Mutations in a nanobody designed against a Cetobacterium protein

The target was the dinitrogenase iron-molybdenum cofactor biosynthesis domain-containing protein from Cetobacterium, possibly a single domain of it.

Target sequence: MKIAIVADNNKVSQHFGKAPGFFVYDGTNKTYYESIGHGAIPKQLKELGIDFVACGGIGEGAMNNLKEMNIKAFTGLEGFCDDIANGFFKQILVTGNSGCNSHDHSHHSHHSCNCKCGK

Starting nanobody, the first reference (numbered sequentially, not by an antibody scheme): QVQLQESGGGLVQAGGSLRLSCAASGTLSSIEIAGWYRQAPGKEREFVATIFDDDTLKYADSVKGRFTISRDNAKNTVYLQMNSLKPEDTAVYYCAVRDSSSRRPFFTFDYWGQGTQVTVSS

A model of the two together, with the target as the first chain:
């Protein structure tokens, strides 16, 4: 299963439709994708086979698009994308990994694609 | 405050079916997230299925097409229909619930059941 987190730098974006891009976490890897335009992110997520998306804020239109695509949106989130992803994999999928973070000594570092930094 | 009670486990032959129930008692506001998890002896607990407050359903690849999660909001009860059971499905099955009013960190479940044994003989 894959979760995307719409990002403003390394923090979850408070504006889904205006986010410059998003991170995708698959439990092994972390990959960054740029938005290809305002309102384009739901279609990009669908084409990437994304199961879940996290954001701070999202408009009703984008929420409806995600639901039609069978993508579960988590809203009202704040903080670093890696912390949110680690929480998701640890609590919902019951794994120790979010992907792409094999060699970091800090869970706030997002230069890594790692599932070995789990608890 | 809230207690989860699983039922419906047991011994079944491969290819058989079981229906698990997870009834919540107490002062649950509503189910934001509910899930089924399983743990076989000597293995880590693993994800089986989740249902969300908008009725989005997600399944582990190993059970997709064989298992169905559902809920009855009036009874605060979560179900797992398990069809075409395999010996690999042998485990203790746990239900978990996150209350819609939860103040716990990201995706943390508020309540866990004690588990019900499912044994699939070949």
């Amino acid at each position: 299963m894959k979760i995307a987190i719409v990002a403003d730098n390394n923090k979850v974006s408070q504006h889904f439709g205006k986010a410059p891009g998003f991170f995708v976490y698959d439990g092994t890897n972390k990959t960054y994708y740029e938005s290809i335009g305002h309102g384009a992110i739901p279609k990009q997520l669908k084409e990437l086979g994304i199961d879940f998306v996290a954001c701070g804020g999202i408009g009703e239109g984008a929420m409806n698009n995600l639901k039609e695509m069978n993508i579960k949106a988590f809203t009202g989130l704040e903080g670093f994308c890696d912390d949110i992803a680690n929480g998701f994999f640890k609590q919902i999928l019951v794994t120790g990994n979010s992907g792409c973070n094999s060699h970091d000594h800090s869970h706030h570092s997002h230069h890594s694609c790692n599932c070995k930094c789990g608890k | 405050q809230v207690q989860l009670q699983e039922s419906g486990g047991g011994l079944v032959q491969a290819g058989g079916s079981l229906r698990l129930s997870c009834a919540a008692s107490g002062t649950l506001s509503s189910i934001e997230i509910a899930g089924w998890y399983r743990q076989a002896p000597g293995k880590e607990r693993e994800f089986v299925a989740t249902i969300f407050d908008d009725d989005t359903l997600k399944y582990a690849d190993s059970v997709k097409g064989r298992f169905t999660i559902s809920r009855d909001n009036a009874k605060n009860t979560v179900y797992l229909q398990m069809n075409s059971l395999k010996p690999e499905d042998t485990a203790v099955y746990y239900c978990a619930v996150r209350d819609s009013s939860s103040r716990r960190p990201f995706f943390t479940f508020d309540y866990w059941g004690q588990g019900t044994q499912v044994t699939v003989s070949s």

All structures and binding outcomes here are predictions, with no affinity measurements behind them.

Trial 1. F106P replaced a CDR3 phenylalanine that lay against target Leu77, Asp83 and Ile84. The modelled interaction got stronger, and the variant became the reference. Pro106 touched only Leu77, while binder Asp54 shifted its packing from target Lys72 to Lys67. The smaller footprint did not explain the gain; proline may have stiffened the loop in a useful shape.

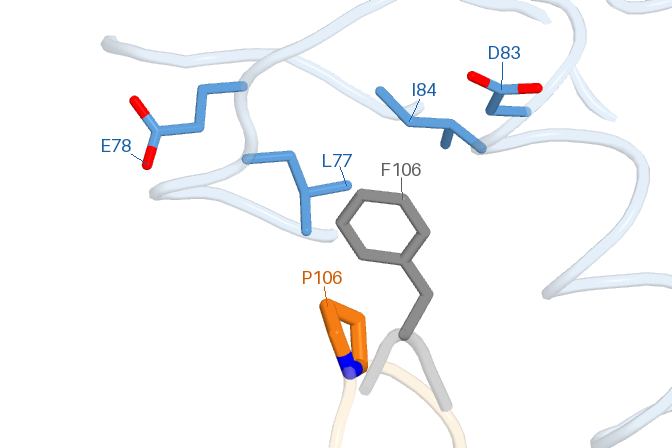
F106P beside target Leu77, Asp83 and Ile84, with the old side chain gray, the new one orange and target residues blue. Dashes in these pictures mark polar contacts in a single prediction; the discussion ignores those that don't recur across predictions.

Trial 2. F109V removed a CDR3 ring that rested on Ile92, in a target helix. By the model, the variant was far less likely to bind. Val109 made no lasting contact, and binder Asp54 and Phe107 lost touch with target Lys67 and Gln91, respectively. A short, beta-branched side chain may have supported the loop poorly.

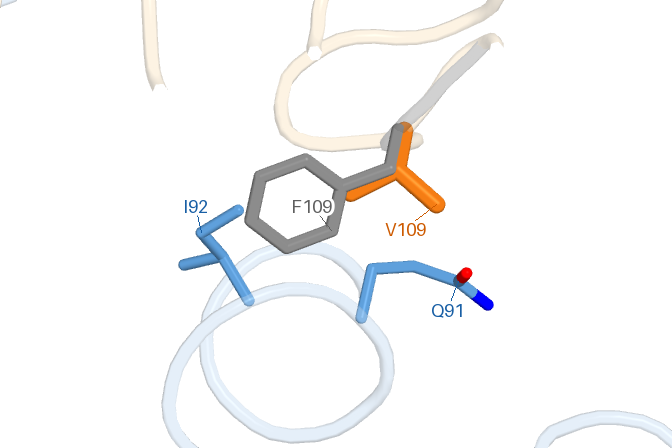
F109V near target Gln91 and Ile92, with the old binder superposed on the new pose.

Trial 3. I33Y+T50D+F52L+F109D altered all three CDRs. Binder Ile33 and Phe109 had packed against target Ile92, Thr50 had grazed it, and binder Phe52 had covered the target's own Phe52, Lys72 and Phe74. The modelled interaction became much weaker, and no reliable pose emerged. Two carboxylates near a hydrophobic residue were plausibly costly, but no single mutation could be blamed.

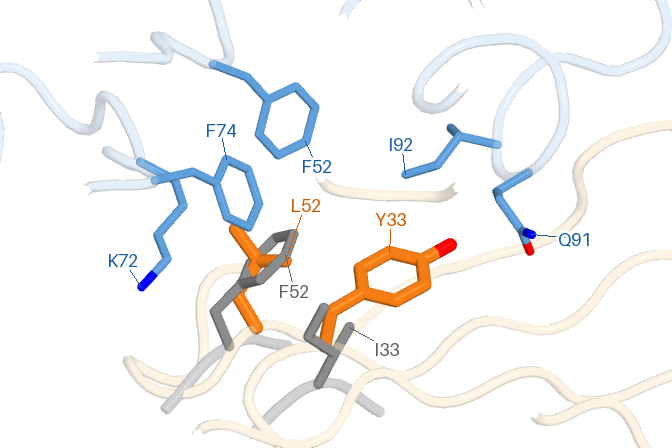
F52L and I33Y with target Phe52, Lys72, Phe74 and Ile92.

Trial 4. T56I changed a CDR2 threonine that contacted Lys72, on a target strand. The variant was more likely to bind, by the model, and was carried forward. Ile56 reached both Lys72 and Lys67, although binder Asp54 stopped packing against the latter. Lysine has a long hydrocarbon stem beneath its charge, which probably suited the larger, nonpolar side chain.

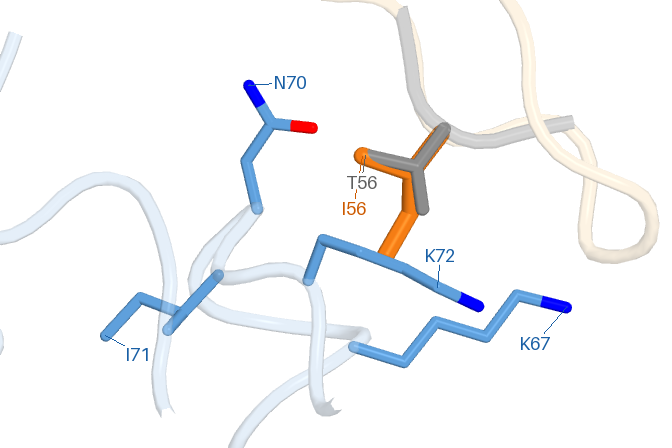
T56I with target Lys67, Asn70 and Lys72.

Trial 5. K58Y replaced a CDR2 lysine that formed a salt bridge with target Asp51, hydrogen-bonded to the backbone of Asp51 and Asn70, and packed against target Phe52. Binding became far less likely in the model. Tyr58 lay against target Met1, Asp51 and Phe52 but made none of those polar bonds, and binder Asp54 and Ile56 lost their hold on target Lys67. Aromatic packing apparently could not substitute for a positive charge here.

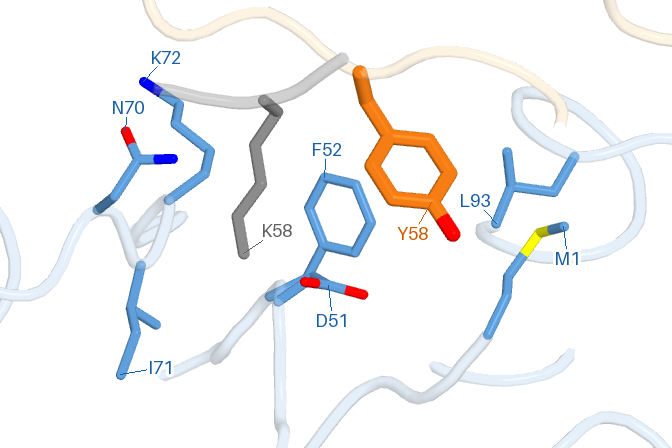
K58Y with target Met1, Asp51, Phe52 and Asn70.

Trial 6. F52E+D53E+L57Q+F107L combined three CDR2 mutations with one in CDR3. Binder Phe52 had covered the target's strand residues, Asp53 had paired with target Lys72, and Leu57 had brushed target Asn70. Phe107 had nestled among target Phe74, Ile84, Gly87, Phe88, Gln91 and Ile92. The modelled interaction weakened sharply, leaving no trustworthy pose. Losing two well-packed rings was a likely cause, though the four effects were inseparable.

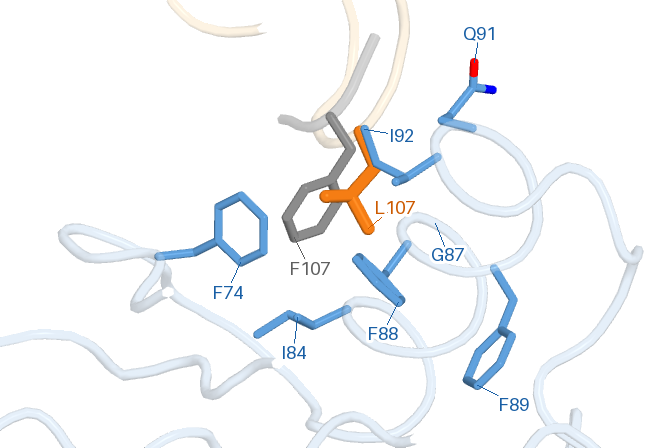
F107L with target Phe74, Phe88 and Ile92, the variant superposed on the earlier pose.

Trial 7. F109L again replaced the binder ring resting on target Ile92. The variant was about as likely to bind, by the model, and the reference was retained. Leu109 only skimmed target Gln91 and Ile92, while framework Glu44 gained a contact with target Gly96. Since leucine sufficed where valine had not, side-chain length or shape probably mattered more than aromaticity.

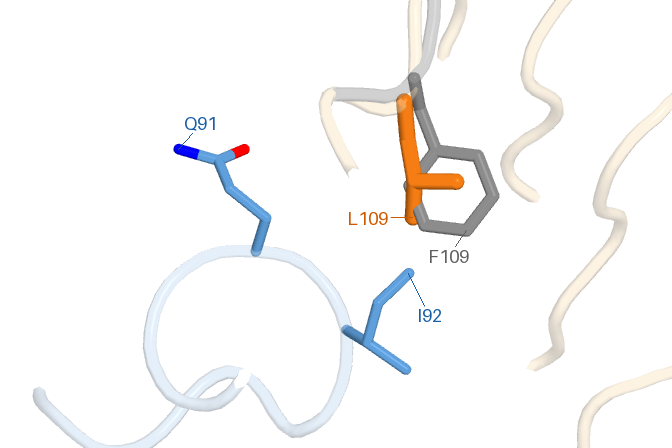
F109L beside target Gln91 and Ile92.

Trial 8. F107N put a small amide in place of the binder ring lodged between target Phe74 and the helix carrying Ile84 to Ile92. A much weaker modelled interaction followed. The pose shifted, and Asn107 kept target Phe74, Phe88 and Ile92 but lost Ile84, Gly87 and Gln91. It gained a backbone hydrogen bond with Ile92, while binder Asp54 and Lys58 each lost a hydrogen bond. Asparagine was probably too small and polar for this hydrophobic pocket.

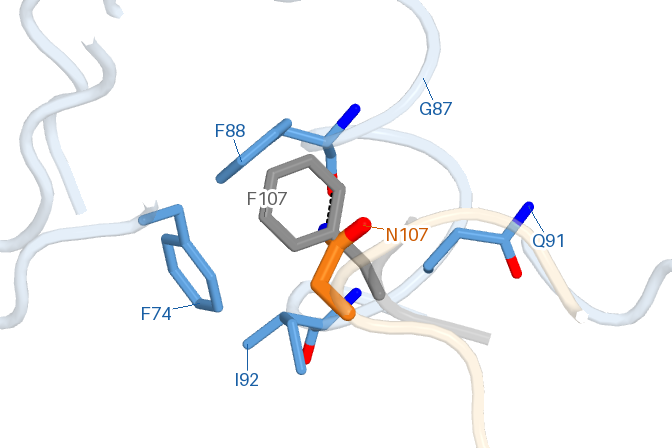
F107N with target Phe74, Phe88 and Ile92, the old binder superposed on the new pose.

Trial 9. D53M+L57R+F107M+F109W altered the binder's Asp53 salt bridge to target Lys72, Leu57 beside target Asn70, the pocket residue Phe107, and Phe109 on target Ile92. By the model, this combination was much less likely to bind. Met53 had no stable contact, Arg57 still only brushed Asn70, and Met107 reached just Phe74, Phe88 and Ile92. Trp109 packed against Ile92 and hydrogen-bonded to the target's Gln91 backbone. The lost salt bridge and underfilled pocket may together have outweighed that bond.

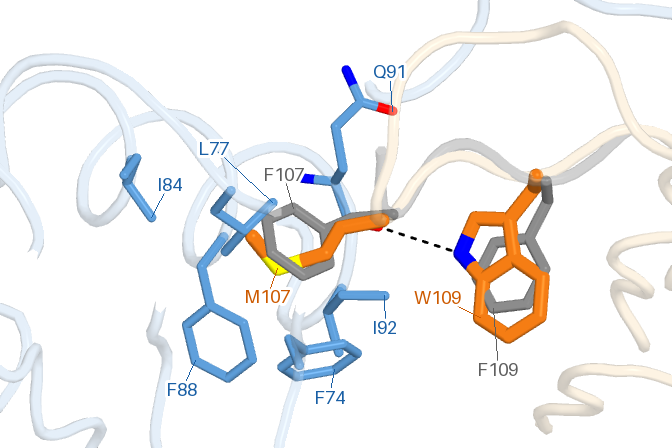
F107M and F109W with target Phe74, Phe88, Gln91 and Ile92, the old binder superposed on the new pose.

Trial 10. T50K lengthened and charged a CDR2 residue that had only grazed target Ile92. The modelled interaction got far weaker, and the binder could not be placed with confidence. There may have been no room for a long, charged side chain beside this hydrophobic contact.

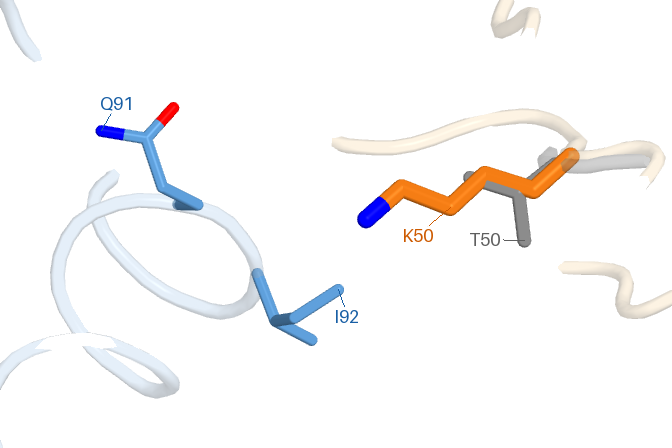
T50K near target Gln91 and Ile92.

Trial 11. D54T removed a CDR2 aspartate that had a salt bridge to target Lys72 and a backbone hydrogen bond to Lys67. The model rated the variant less likely to bind. Thr54 merely packed against Lys72, and the pose moved, separating framework Tyr37 and Phe47 from their packing partners, target Ile92 and Met1. Binder Glu32 formed a new salt bridge with Lys72, which apparently did not fully compensate.

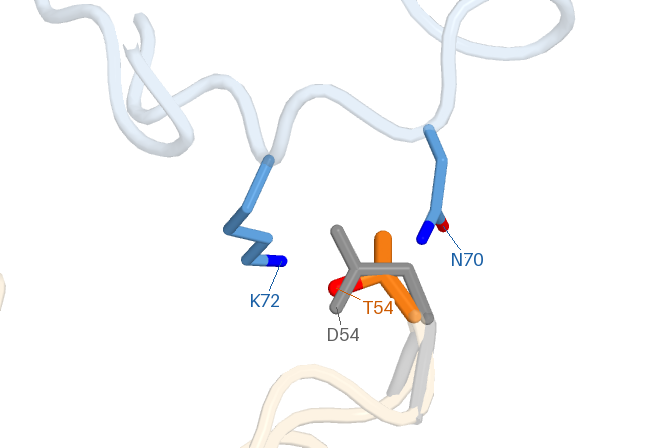
D54T with target Asn70 and Lys72, the old binder superposed on the new pose.

Trial 12. L57T+R103E+T108V+F109L changed binder Leu57, marginally touching target Asn70; Arg103, without a regular partner; Thr108, skimming target Gln91; and Phe109, on target Ile92. The modelled interaction strengthened, making this the new reference. Val108 now packed against Gln91, whereas Thr57 and Leu109 made only light contact and Glu103 no steady one. Binder Lys58 lost its hydrogen bond to the target's Asp51 backbone. The valine packing may have helped, but it was not isolated; F109L alone had been neutral.

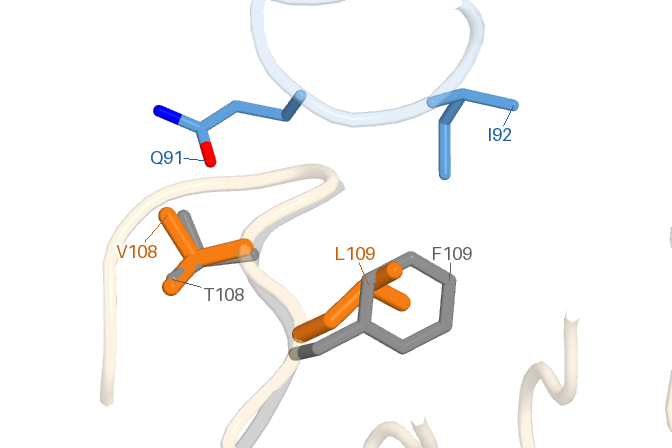
F109L and T108V beside target Gln91 and Ile92.

Trial 13. I56T+S100A+E103R+V108T reversed three earlier mutations and added a new one. Binder Ile56 had touched target Lys67 and Lys72, and Val108 target Gln91, while Ser100 and Glu103 had no steady partners. The variant was less likely to bind, by the model. Thr56 lost Lys67, Thr108 only skimmed Gln91, and Ala100 and Arg103 stayed clear of the target. Reduced nonpolar packing was a plausible cause, consistent with trial 4 for position 56.

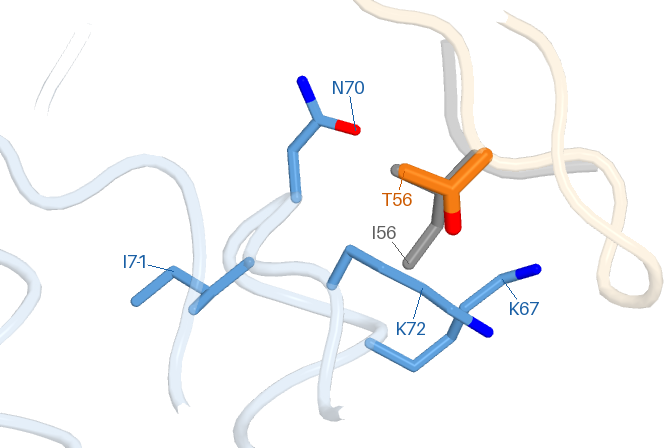
I56T with target Lys67, Asn70 and Lys72.

Trial 14. L109F restored the original residue where the binder's leucine lightly touched target Gln91 and Ile92. The modelled interaction was essentially unchanged, so Leu109 stayed. Phe109 packed against Ile92 again, but as in trial 7, that closer contact seemed to add little.

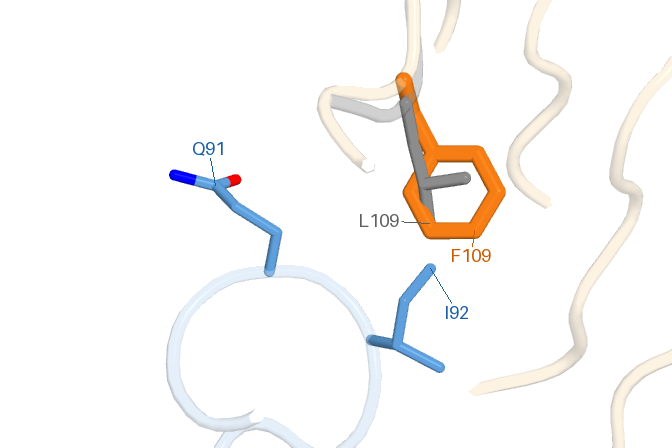
L109F beside target Gln91 and Ile92.

Trial 15. F107L, now alone, replaced the binder ring in the pocket between target Phe74 and the helix. By the model, binding became much less likely. Leu107 retained target Phe74, Phe88 and Ile92 but not Ile84, Gly87 or Gln91. The pose shifted, and framework Tyr37 stopped packing against target Ile92 and Val94. Hydrophobicity alone was seemingly insufficient without the ring's reach.

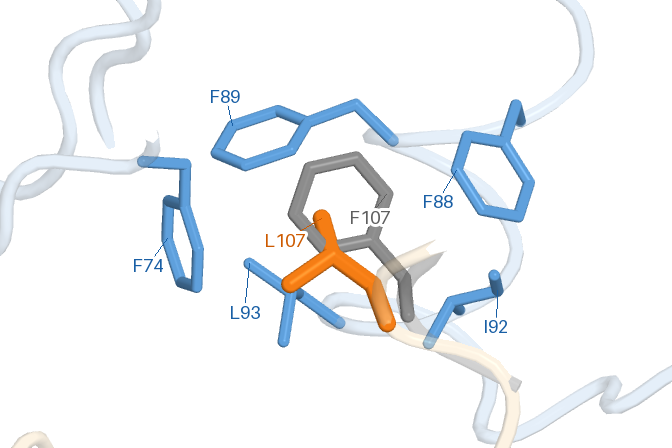
F107L with target Phe74, Phe88 and Ile92, the old binder superposed on the new pose.

Trial 16. F107W enlarged the binder ring that spanned the pocket from target Phe74 to Gln91 and Ile92. The result was a far weaker modelled interaction. Trp107 gained target Leu77 but lost Gln91 and Ile92, and in the shifted pose binder Ile33 and Phe47 left target Ile92 and Leu93. The indole probably fitted only by displacing the binder.

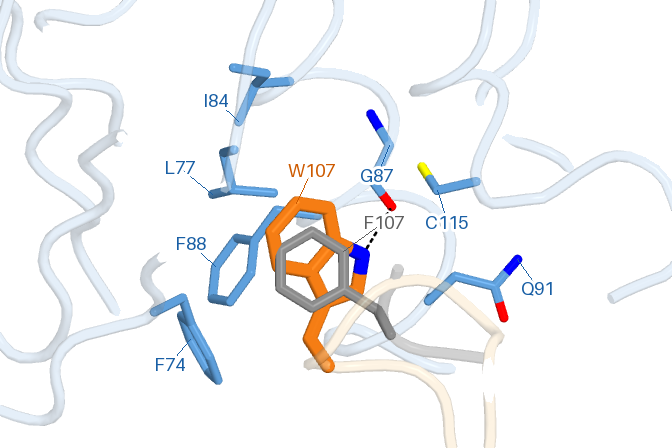
F107W with target Phe74, Leu77, Ile84 and Phe88.

Trial 17. F107T substituted a short, hydroxyl-bearing side chain for the same pocket-filling phenylalanine. This variant was far less likely to bind, by the model. Thr107 touched only target Phe74 and Ile92, presumably leaving much of the pocket empty.

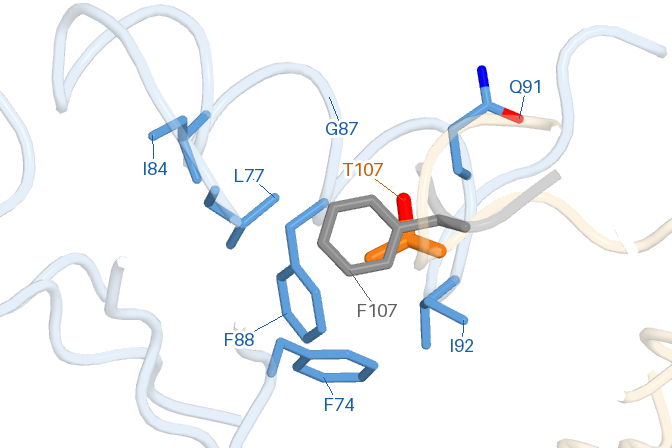
F107T with target Phe74, Ile84, Phe88 and Ile92.

The best design was that of trial 12, carrying T56I+L57T+R103E+F106P+T108V+F109L. Its predicted interface was confident, and by the model it was far more likely to bind than the starting nanobody.

Final sequence: QVQLQESGGGLVQAGGSLRLSCAASGTLSSIEIAGWYRQAPGKEREFVATIFDDDITKYADSVKGRFTISRDNAKNTVYLQMNSLKPEDTAVYYCAVRDSSSERPPFVLDYWGQGTQVTVSS

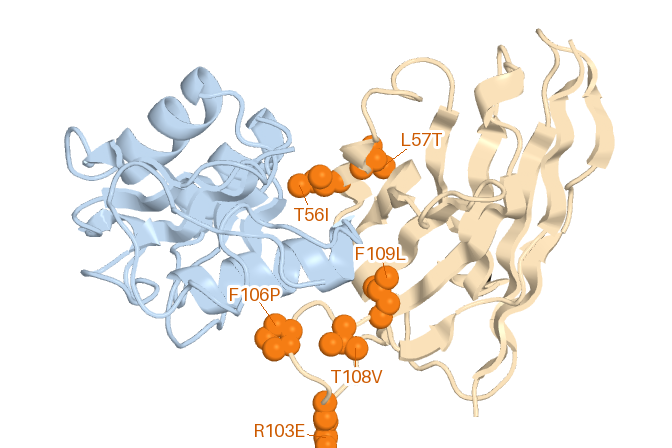
The final complex, with the target pale blue, the binder pale orange and side chains differing from the start as orange spheres.

Overall, the predictions favored phenylalanine at binder position 107, filling the pocket around target Phe74, Ile84, Phe88 and Ile92; smaller, larger and polar replacements all fared much worse. In CDR2 they favored complementary charges, with Lys58 facing target Asp51 and Asp54 facing target Lys72, together with nonpolar Ile56 against the target's two lysines. Proline was preferred at 106, and either leucine or phenylalanine served at 109.

Binder Phe52, Asp53, Ile33 and Val108 also made interface contacts but were never changed alone, and framework Tyr37 and Phe47 were never mutated, so their individual importance remained uncertain. The predictions argued against valine at 109, a charge at 50 beside target Ile92, and giving up the CDR2 salt bridges for uncharged packing.